Point mutations in a minibinder designed against FlgC

The target was the flagellar basal-body rod protein FlgC from Desulfurellales: MSFFGSLAVASSGMQAQRLRLDIISSNIANANTVTTPEGGPYKRKDVVFESEKFSKYLVGVKVAYVVRDDTPPKLVYDPKNPLADTKGYVAYPNINPVVEMVNLLDATNSYQANISAFNAAKQMAQSIIGVLNV

The starting design was a 91-residue minibinder: SGNQEGLTPPERLQIAVEDGFLVIWIRALKTLLRYRQRVLRIAQGYLADDDISPEQRAFFQWIEALLKRQIRQTKRAIAAAEKRLAEVRAM

Co-folded model of the target and the binder:
Amino acid sequence: MSFFGSLAVASSGMQAQRLRLDIISSNIANANTVTTPEGGPYKRKDVVFESEKFSKYLVGVKVAYVVRDDTPPKLVYDPKNPLADTKGYVAYPNINPVVEMVNLLDATNSYQANISAFNAAKQMAQSIIGVLNV
Amino acid sequence: SGNQEGLTPPERLQIAVEDGFLVIWIRALKTLLRYRQRVLRIAQGYLADDDISPEQRAFFQWIEALLKRQIRQTKRAIAAAEKRLAEVRAM
Repeated sequence: MSFFGSLAVASSGMQAQRLRLDIISSNIANANTVTTPEGGPYKRKDVVFESEKFSKYLVGVKVAYVVRDDTPPKLVYDPKNPLADTKGYVAYPNINPVVEMVNLLDATNSYQANISAFNAAKQMAQSIIGVLNV
Repeated sequence: SGNQEGLTPPERLQIAVEDGFLVIWIRALKTLLRYRQRVLRIAQGYLADDDISPEQRAFFQWIEALLKRQIRQTKRAIAAAEKRLAEVRAM
């Protein structure tokens, strides 16, 4: 008798992956952002997941924190750039497009898995309602 | 339809439940479609860059092909779900 709990678990997963997708998309959009209001280049962000307990046997997921990646900036030789240091280097975000694309693909596939779980929970709810209405 | 007697209260309940879930499910699929389209556009952006390595180009071409297939599949799922919703609402 936990089909509403199963819907909540699937919904929590969809919400968590949606936030993750937005964070990864922000990383890609700012992959060349060398100046931020905080100073210096944009720092890559990650999400930290934690479990969200709906009952003893129904555990979902939520984003606990958004953290900044401490990886040092990528130094690019561009002495004509106004932001270049005394040696001619500009600090760029240390963002690997292949890694971020893998993360995006993983996040969309995880979101699809939560949609499939939601549909399975819906079908269970409809079957239970049909049995009770007989 | 050939329904001359109308719908019973249990049948109306099942139709209402299916309608509600279809709305949520279609919304979730459309959200997935938008994200897959975003990933495709990002991959195409990297493919337009003359300076990516041959290895990176091969990877983003593979991603592009995969995403185009997934987008077609998602669009078909949305169309099927919308057709079912229209059928449910015609009852």

The site was a long helical surface of FlgC, where hydrophobic residues such as Met101, Ile115, Phe118 and Ile129 were interspersed with polar ones such as Asp22, Gln112 and Gln126. Helix 1 of the binder ran along this surface, and helix 2 covered the patch around target Val98, Met101 and Leu105. All structures and effects described here came from computational prediction of the interface, and none was measured.

In round 1, p.Pro10Thr was computed to be neutral. Binder Pro10, early in helix 1, had rested against target Asn133. Threonine instead met target Ile129 and Val134 and formed a hydrogen bond to the Val134 backbone. This rearrangement brought no net benefit, and the starting design remained the baseline.

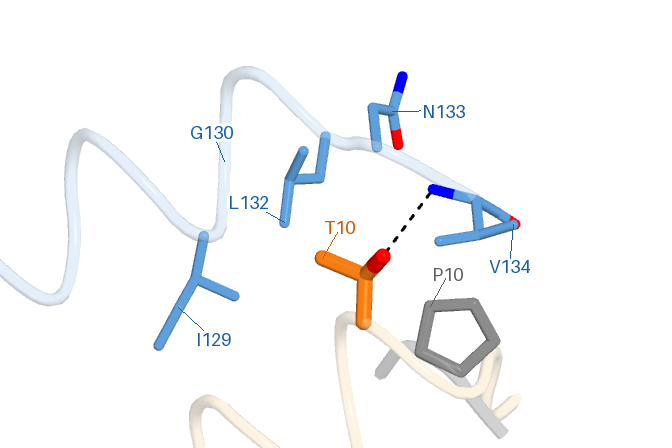
The p.Pro10Thr site, with the old side chain in gray, the new one in orange, and target residues including Ile129, Asn133 and Val134 in blue. Only one of the repeated predictions is pictured each time, with dashes for its possible hydrogen bonds; only those that persist from model to model count as bonds in the text.

Round 2 tested p.Trp25Gly, which was computed to be strongly favorable. The helix 1 tryptophan had packed against target Ile115 and Asn119, whereas glycine only grazed target Phe118. On helix 2, binder Ile63 and Leu67 gained contact with target Leu105. Glycine offers no side chain and usually destabilizes helices, so the benefit plausibly came from removing a large indole that had hindered the binder from settling against the target. The mutation was carried forward into the baseline.

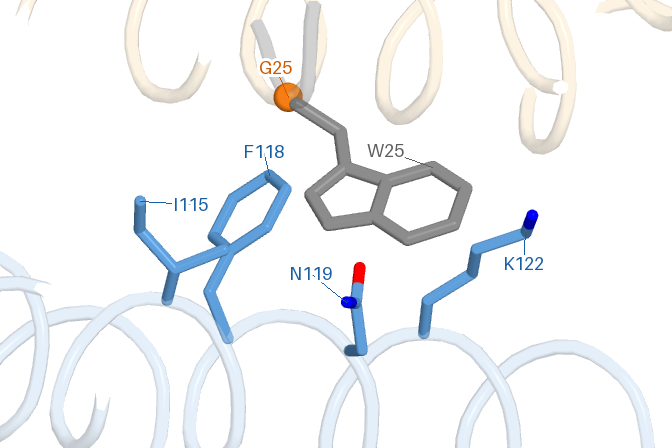
The p.Trp25Gly site beside target Ile115, Phe118, Asn119 and Lys122.

For p.Arg36Met in round 3, the computed effect was strongly unfavorable, and arginine was kept. Binder Arg36, on helix 1, had only lightly touched target Thr108, Asn109 and Gln112, and methionine made no consistent contact. Among several nearby shifts, binder Arg38 lost its salt bridge to target Asp22, and binder Tyr35 left target Arg18. A long hydrogen-bond donor may suit this polar patch and help position the surrounding helix.

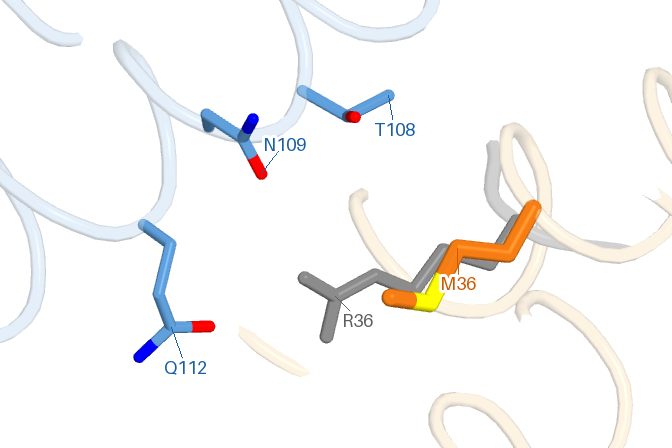
The p.Arg36Met site opposite target Thr108, Asn109 and Gln112.

Round 4 introduced p.Phe60Val on helix 2, with essentially no computed effect. Phenylalanine had covered target Pro97 and Met101, while the smaller valine reached only Met101. Neighboring contacts were both gained and lost, and the aromatic ring appeared dispensable. The baseline retained Phe60.

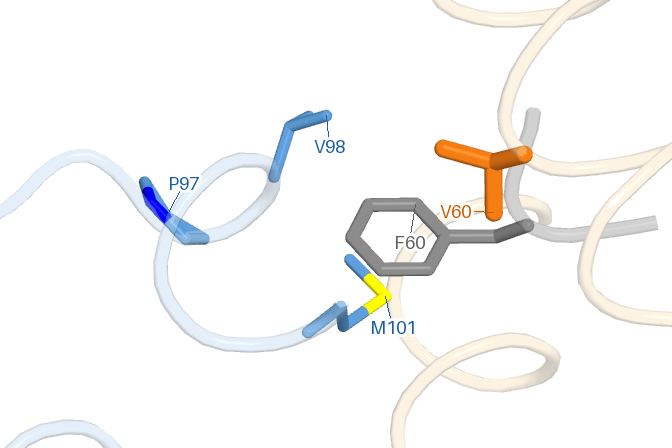
The p.Phe60Val site with target Pro97, Val98 and Met101.

The round 5 mutation, p.Gln14Phe, was computed to make little difference and was not adopted. Phenylalanine preserved this helix 1 position's contact with target Ile129 and added target Gln126, while binder Phe21 lost touch with target Ala125. Extra hydrophobic surface here offered no evident advantage.

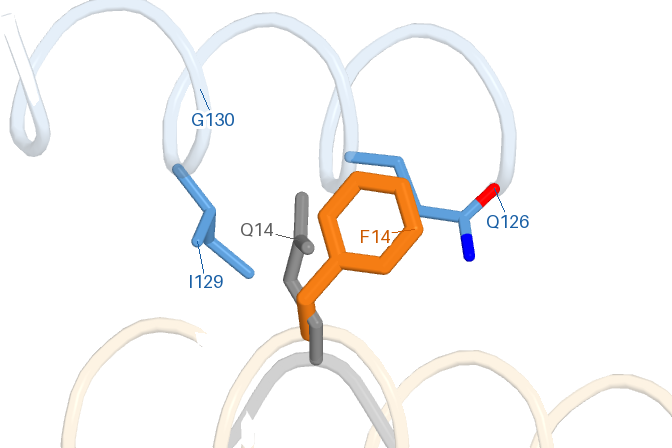
The p.Gln14Phe site near target Gln126, Ile129 and Gly130.

In round 6, p.Leu32His was computed to be highly unfavorable. Binder Leu32, in the middle of helix 1, sat among target Thr108, Tyr111, Gln112 and Ile115. Histidine kept these neighbors and added a hydrogen bond to Gln112, although binder Phe21 parted from target Leu7. The cost of burying a polar, planar ring in a space suited to leucine probably outweighed the new bond. Leucine stayed in the baseline.

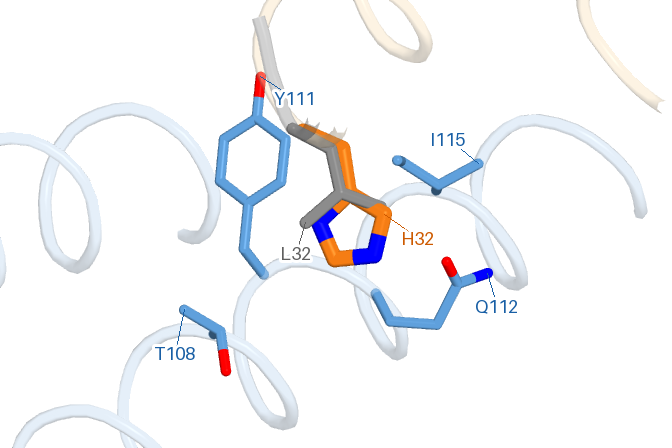
The p.Leu32His site among target Thr108, Tyr111, Gln112 and Ile115.

Round 7 examined p.Leu22Pro, and the prediction was unfavorable. Binder Leu22 had only brushed target Lys122, and proline packed against it more fully. However, binder Pro10 and Phe21 lost their respective contacts with target Asn133 and Ala125, while binder Leu13 and Phe21 picked up target Phe4. Proline lacks the backbone hydrogen-bond donor that a helix needs, so these shifts may have reflected distortion of helix 1. The mutation was dropped.

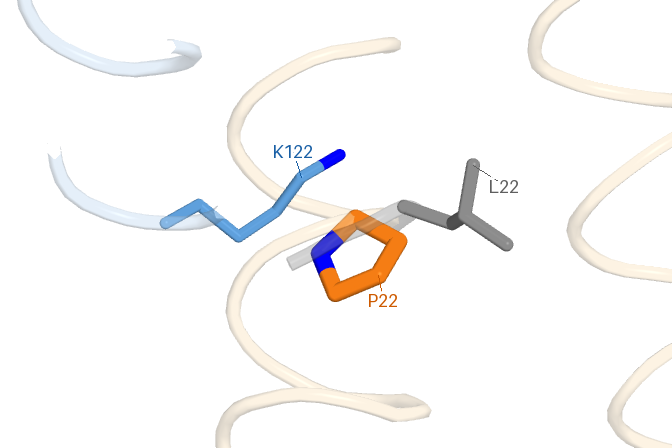
The p.Leu22Pro site next to target Lys122.

With p.Glu18Asp in round 8, the computed result was unfavorable, so the baseline kept glutamate. Either acid at this helix 1 position formed a hydrogen bond to target Gln126, but with aspartate, binder Leu13 no longer met target Ile129. The shorter side chain may have required a small shift of the helix, although the contacts did not clearly explain the penalty.

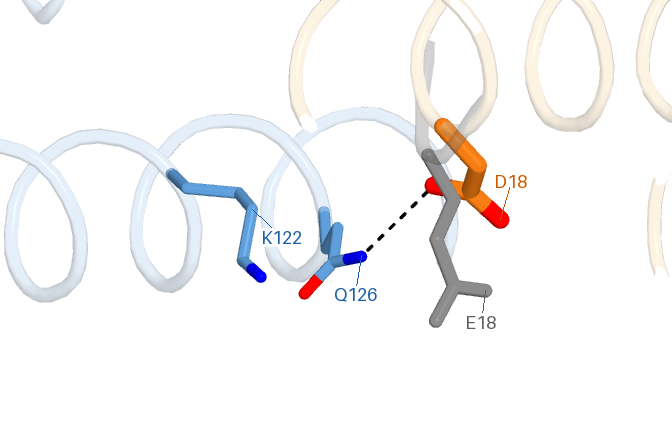
The p.Glu18Asp site with target Lys122 and Gln126.

In round 9, p.Tyr35Met was computed to be favorable. The helix 1 tyrosine had lain against target Arg18 and Leu21. Methionine kept both and also reached target Thr108 and Tyr111, while binder Arg36 gained packing with target Thr108 and binder Arg38 with target Leu21. A flexible hydrophobic chain probably fitted between the target helices better than the rigid ring. Met35 joined Gly25 in the baseline.

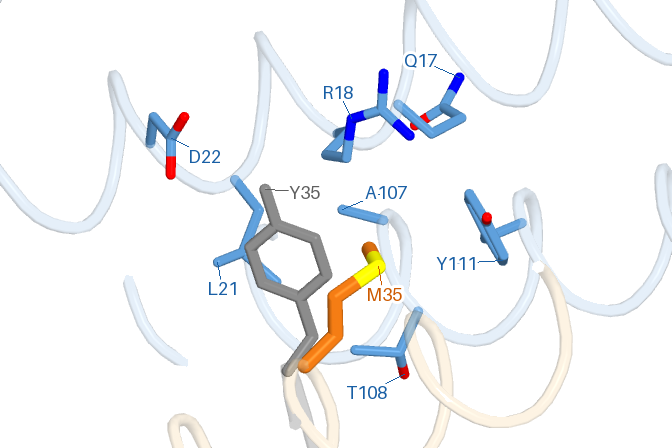
The p.Tyr35Met site amid target residues including Arg18, Leu21, Thr108 and Tyr111.

Round 10 tested p.Tyr46Ile, which left the prediction essentially unchanged. Binder Tyr46, late in helix 1, had packed against target Pro97 and Met101, whereas isoleucine made only glancing contact with Pro97. Packing at this end of the site apparently contributed little, and the mutation was not kept.

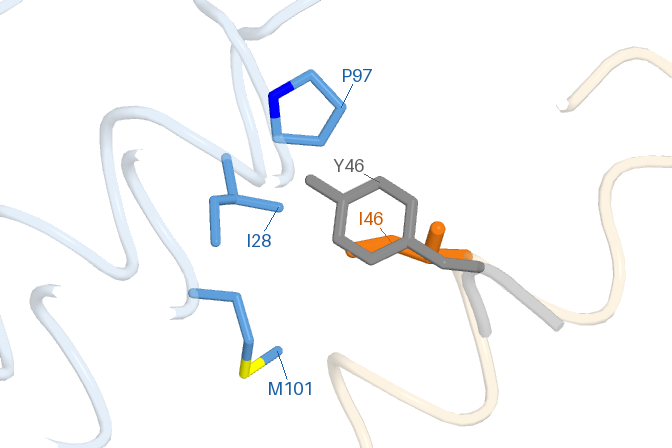
The p.Tyr46Ile site near target Ile28, Pro97 and Met101.

The computed effect of p.Gln70Met in round 11 was neutral. Binder Gln70, on helix 2, had formed a hydrogen bond to target Asn109, which methionine scarcely reached. Such bonds compete with bonds to water, which may explain why the loss was tolerated. The baseline was unchanged.

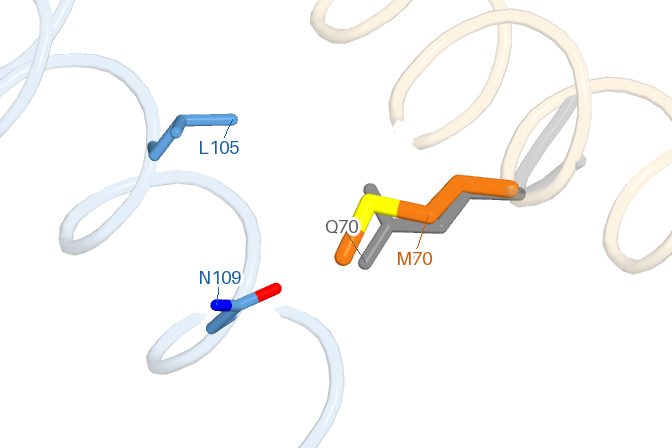
The p.Gln70Met site beside target Leu105 and Asn109.

In round 12, p.Glu11His was computed to be neither favorable nor unfavorable. Binder Glu11, early in helix 1, had been in marginal contact with target Asn133, and histidine engaged that residue through a backbone hydrogen bond. This peripheral bond seemed to add little, and glutamate was retained.

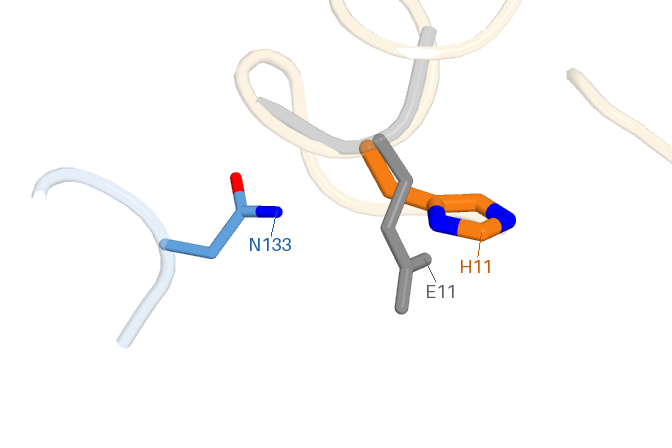
The p.Glu11His site next to target Asn133.

Round 13 introduced p.Leu22Val, with no appreciable computed change. Valine gave up leucine's faint contact with target Lys122, and binder Leu13 and Phe21 lost packing with target Ile129 and Phe118, respectively. Although it was not adopted, its tolerance suggested that the penalty for proline had come from the backbone and not from losing leucine.

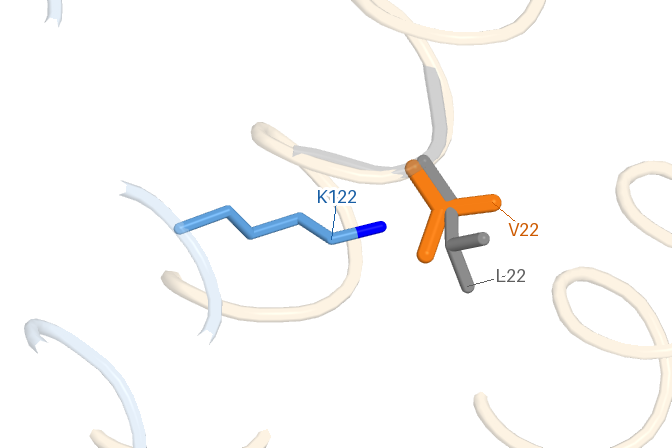
The p.Leu22Val site with target Lys122.

For p.Glu11Ile in round 14, the prediction was level with the baseline, which stayed in place. Where glutamate had skimmed target Asn133, isoleucine packed against it and made a backbone hydrogen bond. Binder Ala28 also gained a backbone hydrogen bond with target Tyr111, while binder Leu13 lost target Ile129. Binder position 11 thus appeared indifferent to quite different side chains.

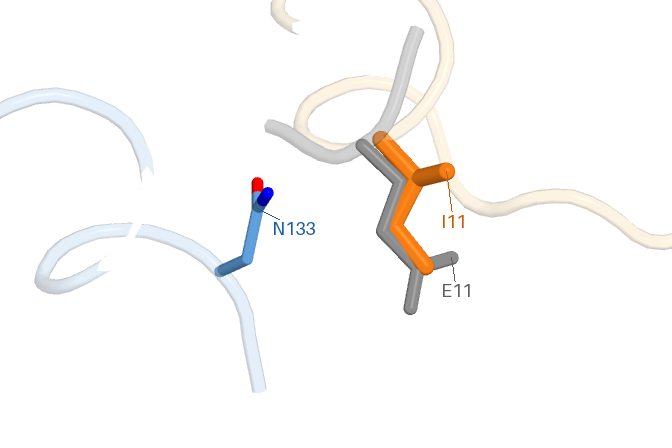
The p.Glu11Ile site beside target Asn133.

In round 15, p.Ala43Ser was computed to be neutral and was not carried forward. Both alanine and serine at this helix 1 position lay just within reach of target Met101, and the added hydroxyl found no hydrogen-bond partner on the target.

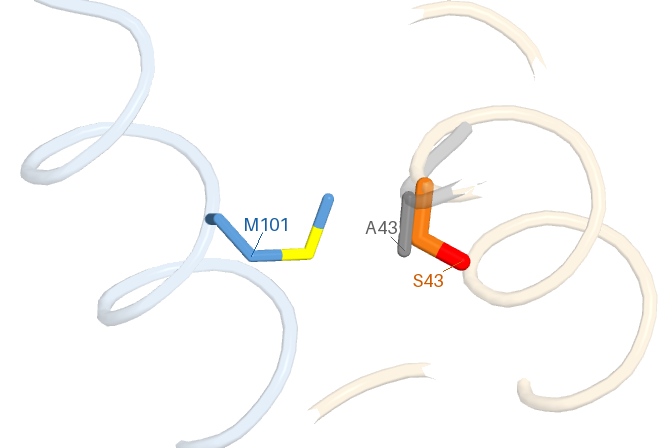
The p.Ala43Ser site near target Met101.

Round 16 examined p.Gly25Phe, whose computed effect was negligible. Glycine had hardly reached target Phe118, whereas phenylalanine packed against both it and target Ile115. Binder Phe21 exchanged target Leu7 and Ala125 for Asn119. Glycine was kept but was evidently not required, at least with binder Met35 present. The gain in round 2 therefore probably reflected a poor fit specific to tryptophan.

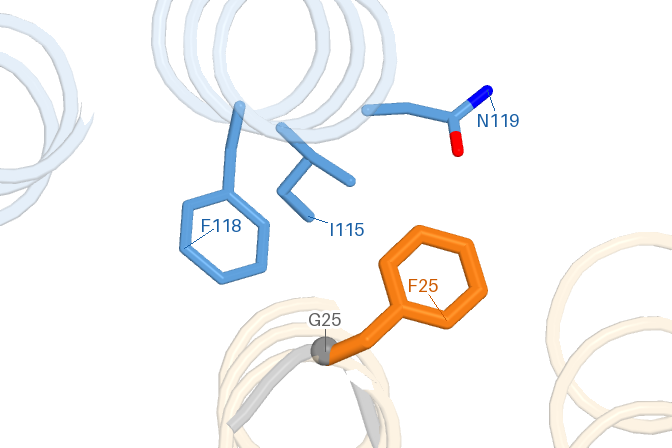
The p.Gly25Phe site opposite target Ile115, Phe118 and Asn119.

The best design combined p.Trp25Gly and p.Tyr35Met and was computed to be far more favorable than the start, with a confidently predicted interface. Its sequence was: SGNQEGLTPPERLQIAVEDGFLVIGIRALKTLLRMRQRVLRIAQGYLADDDISPEQRAFFQWIEALLKRQIRQTKRAIAAAEKRLAEVRAM

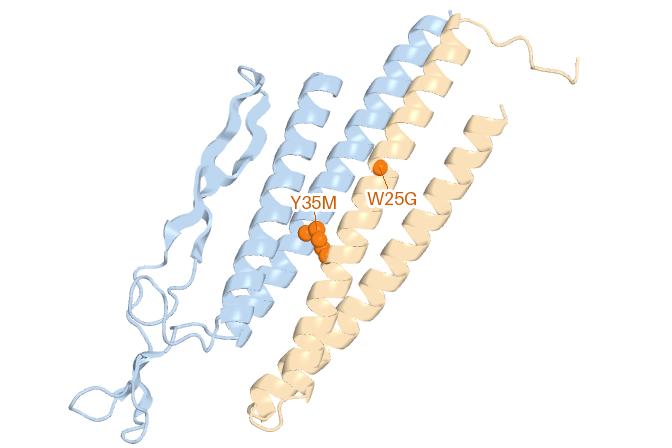
The whole final complex, with the target in pale blue, the binder in pale orange, and the changes at binder positions 25 and 35 as orange spheres.

Overall, the predictions favored a long, regular helix with a well-fitted hydrophobic center. Binder position 32 preferred leucine to histidine against target Tyr111 and Ile115, and position 35 preferred flexible methionine to tyrosine between target Leu21 and Tyr111. Position 25 accepted glycine or phenylalanine. Beside this center, position 36 preferred arginine to methionine, and in the final model that arginine formed hydrogen bonds to target Asn109 and Gln112. The modelled interface also included binder Phe21 against target Phe118, the salt bridge from binder Arg38 to target Asp22, and binder Val39, Ile42, Phe59 and Ile63 around target Met101, although none of these was mutated.

The substitutions tried at binder positions 10, 11, 14, 43, 46, 60 and 70 mattered little, even when they added contacts. For predicted binding to FlgC, the features to avoid in the binder were tryptophan at 25, a polar ring at 32, loss of the arginine at 36, a helix-breaking proline at 22, and shortening of the glutamate at 18.